Minibinder design against NrdI

The target is the class Ib ribonucleoside-diphosphate reductase assembly flavoprotein NrdI, from Bacillota.

Target sequence: MIKRRDENMLVVFYSETGNVATFVEKTGLETFEVVTGDETIDQPFVVVTPTTGDGEAPYELTLFLDEHKDYIRGVAASGDLAWGDSYGAAARVIAEEYDVPVIHVFELEGTDEDVTTFVDAVKAL

Starting minibinder: MTEEETVRMLEEILREAERVAADPSISPEDKVEILHLAMKAYAKALRETDFSPEDYAEVVAEFRNISRLVWRFVKLLRQ

Structure prediction before any mutation:
Amino acid sequence: MIKRRDENMLVVFYSETGNVATFVEKTGLETFEVVTGDETIDQPFVVVTPTTGDGEAPYELTLFLDEHKDYIRGVAASGDLAWGDSYGAAARVIAEEYDVPVIHVFELEGTDEDVTTFVDAVKAL
Amino acid sequence: MTEEETVRMLEEILREAERVAADPSISPEDKVEILHLAMKAYAKALRETDFSPEDYAEVVAEFRNISRLVWRFVKLLRQ
């Protein structure tokens, strides 16, 4: 029996300062932006989040994820080393809450190597 | 609802949200509940009103201010 994989993984994101938006655009994958948290989707996705100053994901994103628990397949996070020890913490919080893997953590908008690593990790899911 | 009617409604909701957040007689639990209603009203407006790009960005910015305020009270309740 041959299984077909015709679907590209959806990348759900929240972007406050533009870093995450720039990163996900570079991936070339289909993207979906969470703005208010009450958006709905009906397909599996990975999520890319900024890390807030206290090491958490934005509130709107947590509202969205709580309503889409069964669709979450993995999480990546952007951090900003200038804000101290919160680097990548939002990814760990989401991964623990929803029992999904952390697939990548990167700084700011990410390098081209970060993009390649993220895309390869998404394909391995 | 027209864009003008929506903007007037949102301005009133924002004033109420700020008053509620600042009122020491309102418990953190009640603040979160009331402010969450403000978030829902803003989200509905963003879905249903055809704002100019400039107005849309401003309304999203105000929504985010309310969201951050709610999050602050939610975190206090977790302590």
């Amino acid at each position: 029996m041959i299984k077909r994989r015709d679907e590209n993984m959806l990348v759900v994101f929240y972007s406050e300062t533009g870093n995450v938006a720039t990163f996900v655009e570079k991936t070339g994958l289909e993207t979906f932006e969470v703005v208010t948290g009450d958006e709905t989707i009906d397909q599996p996705f990975v999520v890319v989040t900024p890390t807030t100053g206290d090491g958490e994901a934005p509130y709107e994103l947590t509202l969205f994820l709580d309503e889409h628990k069964d669709y979450i397949r993995g999480v990546a996070a952007s951090g900003d080393l200038a804000w101290g020890d919160s680097y990548g913490a939002a990814a760990r919080v989401i991964a623990e809450e929803y029992d999904v893997p952390v697939i990548h953590v990167f700084e700011l908008e990410g390098t081209d190597e970060d993009v390649t690593t993220f895309v390869d990790a998404v394909k391995a899911l | 609802m027209t864009e003008e009617e929506t903007v007037r409604m949102l301005e009133e909701i924002l004033r109420e949200a700020e008053r509620v957040a600042a009122d020491p007689s309102i418990s953190p639990e009640d603040k979160v509940e009331i402010l969450h209603l403000a978030m829902k009203a803003y989200a509905k407006a963003l879905r249903e009103t055809d704002f100019s790009p400039e107005d849309y960005a401003e309304v999203v910015a105000e929504f985010r201010n309310i969201s951050r305020l709610v999050w602050r009270f939610v975190k206090l309740l977790r302590q």

Every structure and binding outcome described here is a computational prediction, not a measurement.

1. Met39Lys changes a residue in binder helix 2 that lies against the target's Tyr59. Predicted effect on affinity: strongly detrimental. The variant has no reliable bound pose. Lysine is about as long as methionine but ends in a charge, which is probably costly to bury where a nonpolar side chain covers the tyrosine. The starting design remains the current lead.

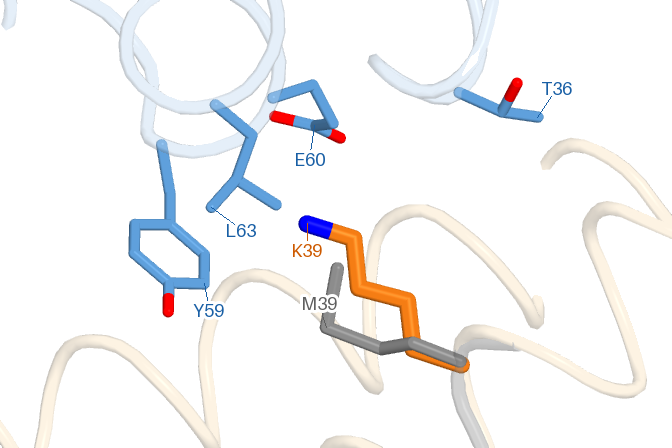
Met39Lys, laid onto the lead's pose near target Thr36, Tyr59, Glu60 and Leu63, with the old side chain in gray, the new one in orange and target residues in blue. Here and below, any dashes link polar atoms that lie close in one sampled model; the text counts only contacts that most of the models share.

2. Val70Ile adds a carbon to a side chain in binder helix 3 that also rests on target Tyr59. With Val70Ile, the binder's predicted hold on the target loosens. Ile70 still meets Tyr59, while binder His36 and Met39 gain contact with target Leu63, and binder Arg78 forms a salt bridge with target Glu56. The added contacts bring no net benefit, perhaps because the extra bulk shifts how the helices sit around the tyrosine.

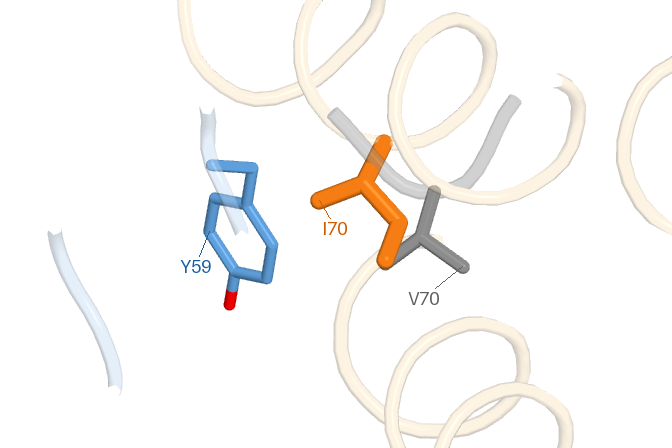
Val70Ile beside target Tyr59.

3. Phe63Trp enlarges an aromatic residue in binder helix 3 that packs against target Thr36 and Glu60. In the predictions, Phe63Trp appears to compromise binding severely. No dependable placement on the target emerges. The space between the loop bearing Thr36 and the helix bearing Glu60 may admit a phenyl ring but not the wider indole.

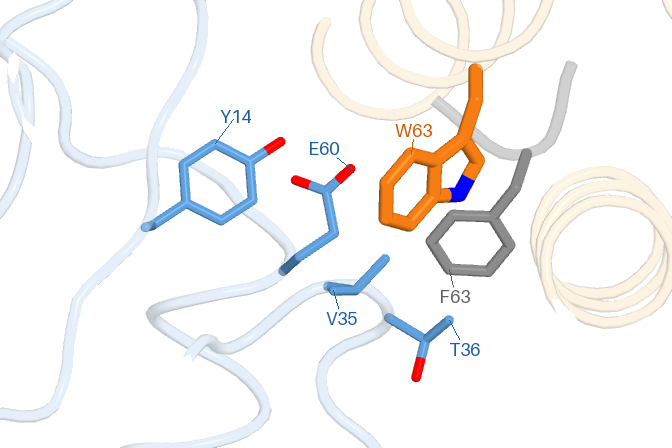
Phe63Trp with target Tyr14, Val35, Thr36 and Glu60.

4. Val60Phe puts an aromatic ring in binder helix 3, where the valine makes a hydrophobic contact with Val35 in a target loop. Val60Phe in the binder is expected to lower affinity for the target sharply. How the variant would dock is uncertain. Both side chains are nonpolar, so the likely problem is the size and rigid shape of the ring.

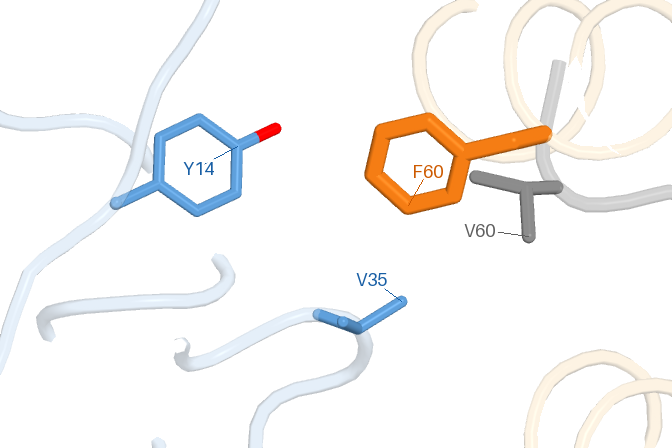
Val60Phe with target Tyr14 and Val35.

5. Lys75Val replaces a lysine near the end of binder helix 3 that forms a salt bridge with Asp54 in a target loop. The complex between the target and the Lys75Val variant is predicted to be less tight than that of the current lead. Val75 makes no lasting contact with the target, although binder His36 picks up target Leu63. A short, neutral side chain can neither reach nor pair with the acidic loop, which probably accounts for the loss.

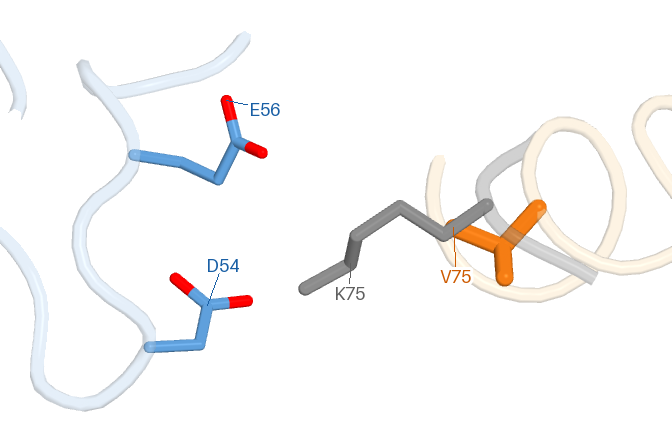
Lys75Val with target Asp54 and Glu56.

6. Arg64Glu reverses a charge in binder helix 3. The arginine lies along target Tyr14 and hydrogen-bonds both to that residue and to the backbone of target Ser15. Arg64Glu appears highly detrimental to predicted binding. The variant finds no well-defined position on the target. Glutamate lacks arginine's reach and hydrogen-bond donors, and its negative charge is probably repelled by a surface that includes target Glu16 and Glu60.

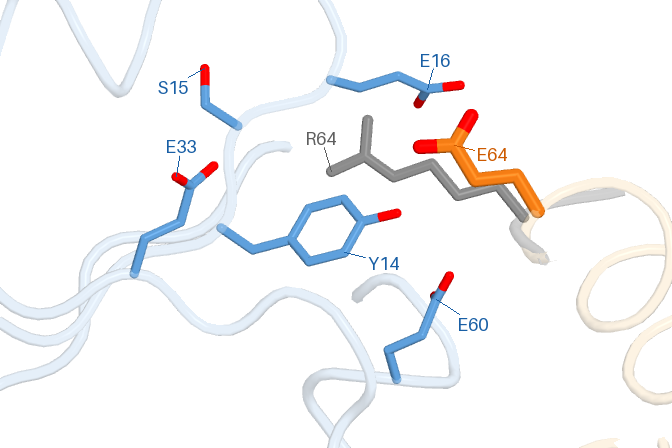
Arg64Glu, laid onto the lead's pose, with target Tyr14, Ser15, Glu16, Glu33 and Glu60.

7. Val70Leu returns to the binder valine that rests on target Tyr59, lengthening it and moving its branch point outward. Expected effect on affinity: strongly detrimental. Leu70 keeps the tyrosine contact, but the neighboring binder Trp71 no longer packs against target Glu56. Together with Val70Ile, this suggests that there is little spare room here, and that a larger side chain may push this part of helix 3 away from the target.

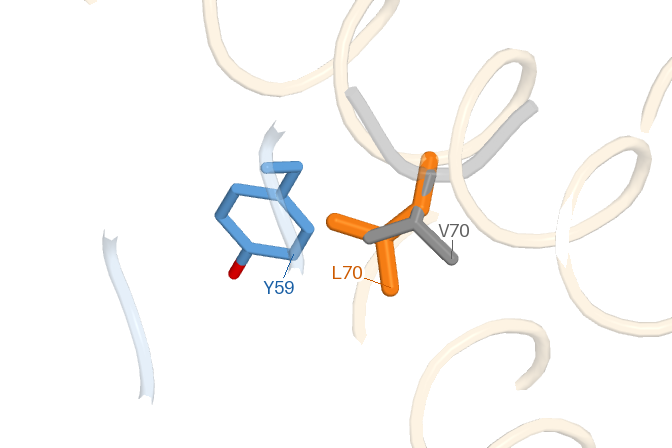
Val70Leu beside target Tyr59.

8. Ser67Arg replaces a small residue in the middle of binder helix 3 that sits against target Glu60 and hydrogen-bonds to it. With Ser67Arg, the binder's modelled grip on the target loosens greatly. No credible bound arrangement is found. Arginine could in principle pair with the glutamate, but a gap that suits serine is probably too narrow for it, however well the charges match.

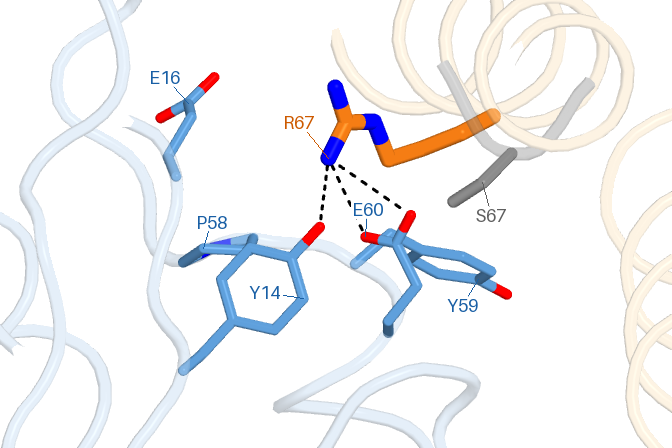
Ser67Arg with target Tyr14, Glu16, Pro58, Tyr59 and Glu60.

9. Phe63Asn swaps the binder ring that packs against target Thr36 and Glu60 for a small polar amide. The calculations indicate that Phe63Asn badly compromises binding. The variant has no trustworthy pose. Asparagine probably leaves the space underfilled and puts polar atoms where they are hard to satisfy. Since tryptophan also fares poorly, the site seems to call for a nonpolar group close to phenylalanine in size.

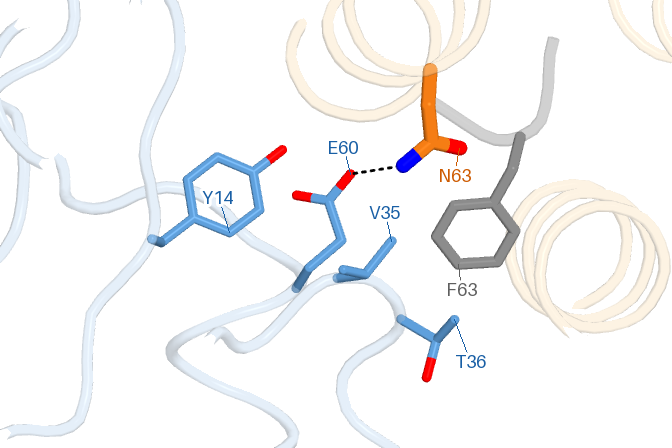
Phe63Asn with target Tyr14, Val35, Thr36 and Glu60.

10. Ala43Leu enlarges a residue in binder helix 2 whose methyl group touches target Thr36. Ala43Leu in the binder is expected to reduce affinity for the target by a wide margin. Its placement on the target is unresolved. A contact made by alanine implies that the helix runs close to the target loop, so leucine probably holds the two surfaces apart.

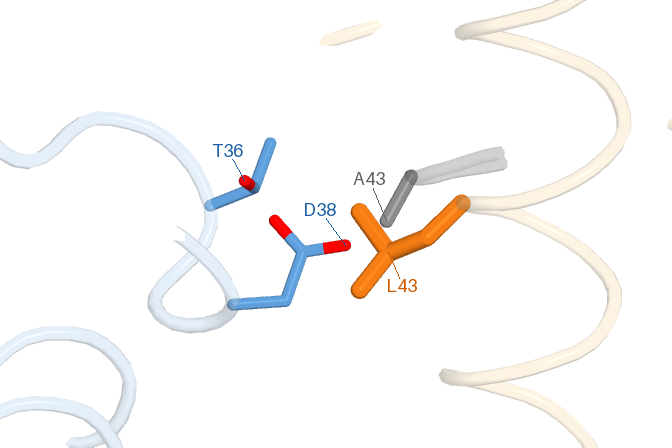
Ala43Leu with target Thr36 and Asp38.

11. Tyr56Pro alters a residue early in binder helix 3 that only grazes target Val35. The Tyr56Pro variant is predicted to bind the target far less tightly than the current lead does. It yields no convincing complex, and losing so slight a contact hardly explains that. The cause may lie within the binder: proline lacks a backbone amide hydrogen and can distort a helix, and removing the tyrosine ring may weaken packing between the binder's helices.

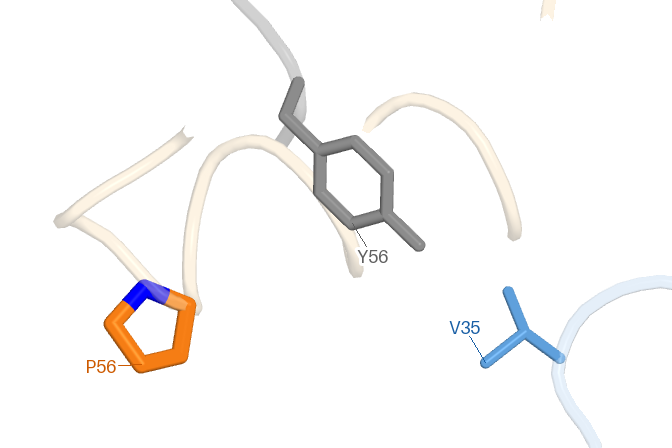
Tyr56Pro, laid onto the lead's pose, with target Val35.

12. Ala43His places a polar ring at the binder position where alanine meets target Thr36. Ala43His appears very damaging to computed binding. The variant does not settle into a clear pose. Histidine and leucine differ in polarity but are both much larger than alanine, so crowding against the target loop is the simplest explanation for both results.

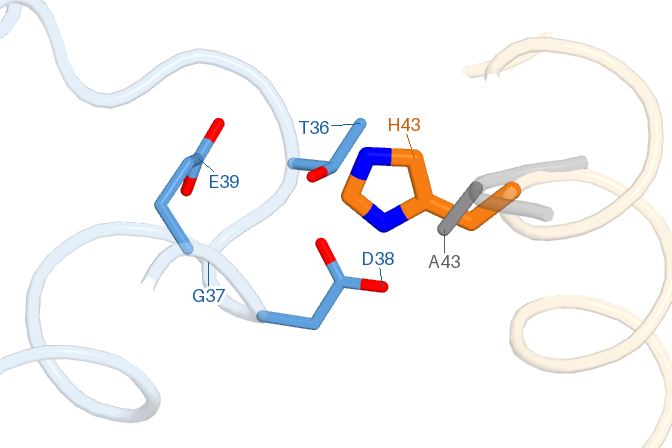
Ala43His, laid onto the lead's pose, with target Thr36, Gly37, Asp38 and Glu39.

13. Val60Ile adds a carbon to the binder valine that contacts target Val35, keeping its branched, aliphatic character. Predicted effect on affinity: beneficial. Ile60 only brushes Val35, and binder Ser67 no longer packs against target Glu60, though their hydrogen bond remains. The contacts do not explain the gain. Isoleucine may improve the binder's own packing or the seating of helix 3 without the bulk of phenylalanine. The Val60Ile variant becomes the current lead.

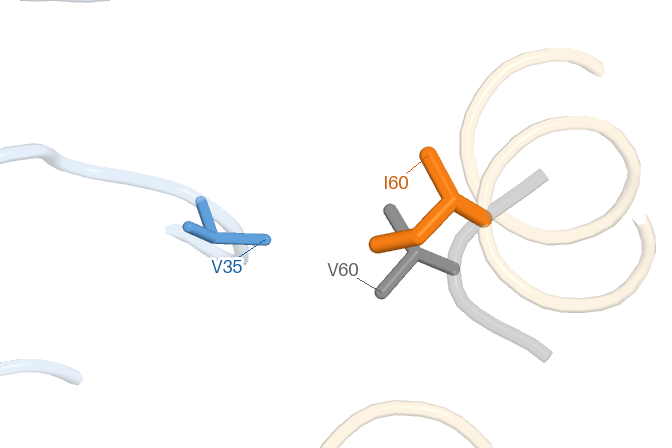
Val60Ile beside target Val35.

14. Ser67Phe, made on the lead carrying Ile60, replaces the binder serine that hydrogen-bonds to target Glu60. With Ser67Phe, the predicted hold on the target becomes much weaker. No reliable binding mode is obtained. Phenylalanine cannot make the serine's hydrogen bond and, like arginine, probably needs more room than the site offers. The lead keeps Ser67.

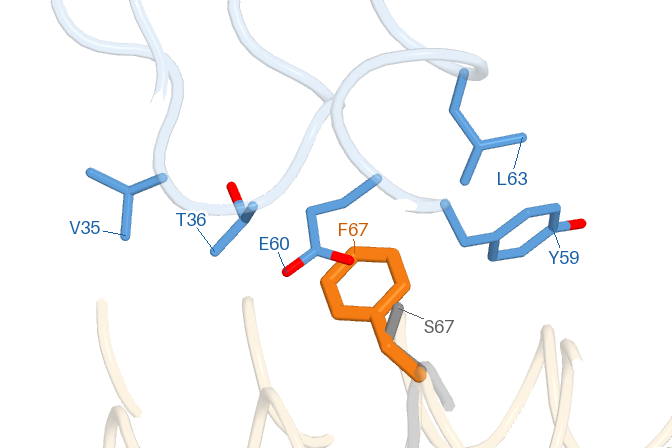
Ser67Phe, laid onto the lead's pose, with target Val35, Thr36, Tyr59, Glu60 and Leu63.

15. Val70Phe introduces an aromatic ring where the binder valine lies against target Tyr59. According to the modelling, Val70Phe greatly impairs binding. The position of this variant on the target is uncertain. Two aromatic rings can stack favorably when they have space, but the results with isoleucine and leucine already suggest that this spot is too cramped.

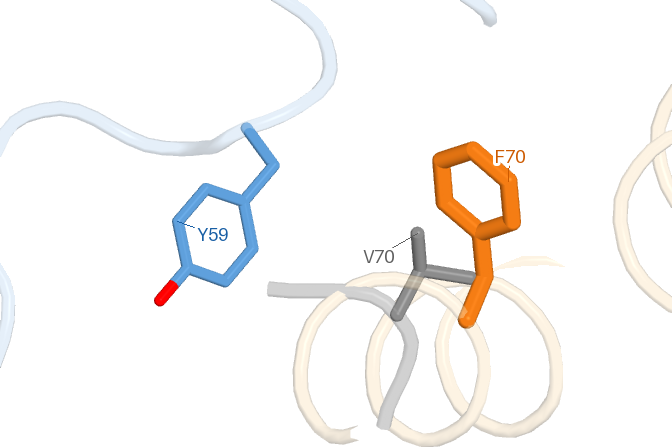
Val70Phe beside target Tyr59.

16. Val70Ala trims the same binder valine, which packs against target Tyr59, to a single methyl group. Val70Ala in the binder is expected to raise affinity for the target. Ala70 still touches Tyr59. Binder Trp71 gains a hydrogen bond and binder Lys75 a salt bridge, both with target Glu56, while the salt bridge between binder Arg68 and target Glu16 is lost. The smaller residue probably lets this end of helix 3 settle closer to the target, consistent with the poorer results for every larger replacement. The mutation joins Val60Ile in the current lead.

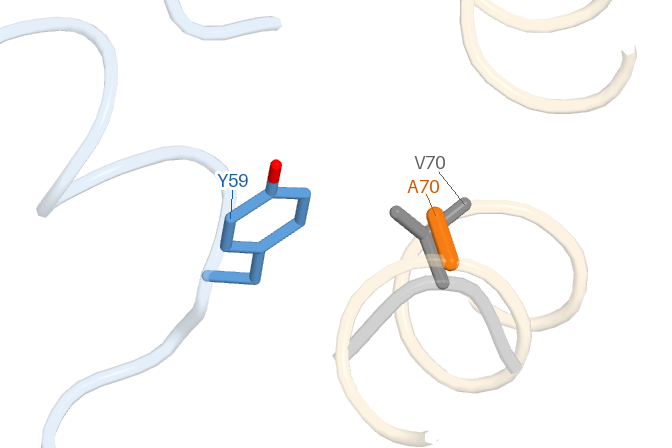
Val70Ala beside target Tyr59.

The best design overall is Val60Ile/Val70Ala. Its interface is modelled with confidence, and it is predicted to bind far better than the starting design.

Final sequence: MTEEETVRMLEEILREAERVAADPSISPEDKVEILHLAMKAYAKALRETDFSPEDYAEVIAEFRNISRLAWRFVKLLRQ

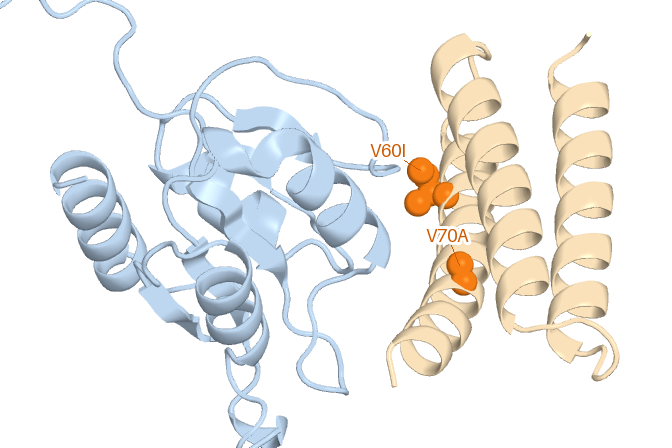
The whole final complex, with the target in pale blue, the binder in pale orange and the Val60Ile/Val70Ala side chains as orange spheres.

The predictions favor a binder that fits closely around target Tyr59. In the final design, binder His36, Met39, Ala70, Trp71 and Val74 surround this ring, and His36 also hydrogen-bonds to it. Binder position 39 does better with nonpolar methionine than with lysine. Position 70 favors a small side chain, with alanine ahead of valine and isoleucine, leucine and phenylalanine all behind it.

Around target Thr36 and Glu60, the predictions favor keeping side chains at their starting size: alanine at binder position 43, phenylalanine at 63 and a small hydrogen-bonding serine at 67. Near target Val35, binder position 60 prefers isoleucine to valine but does not accommodate phenylalanine.

The polar contacts favor positive charges and hydrogen-bond donors on the binder. Binder Arg64 bonds to target Tyr14 and the Ser15 backbone, and binder Lys75 and Trp71 engage target Glu56. Binder Arg47 pairs with target Asp38, although no variant tests its contribution.

The changes that the predictions disfavor are added bulk at binder positions 43, 67 and 70, a much larger or smaller residue at 63, a charge at 39, an acid at 64, loss of the lysine at 75 and proline at 56. Extra contacts alone are a poor guide against this target, where a close fit appears to matter more.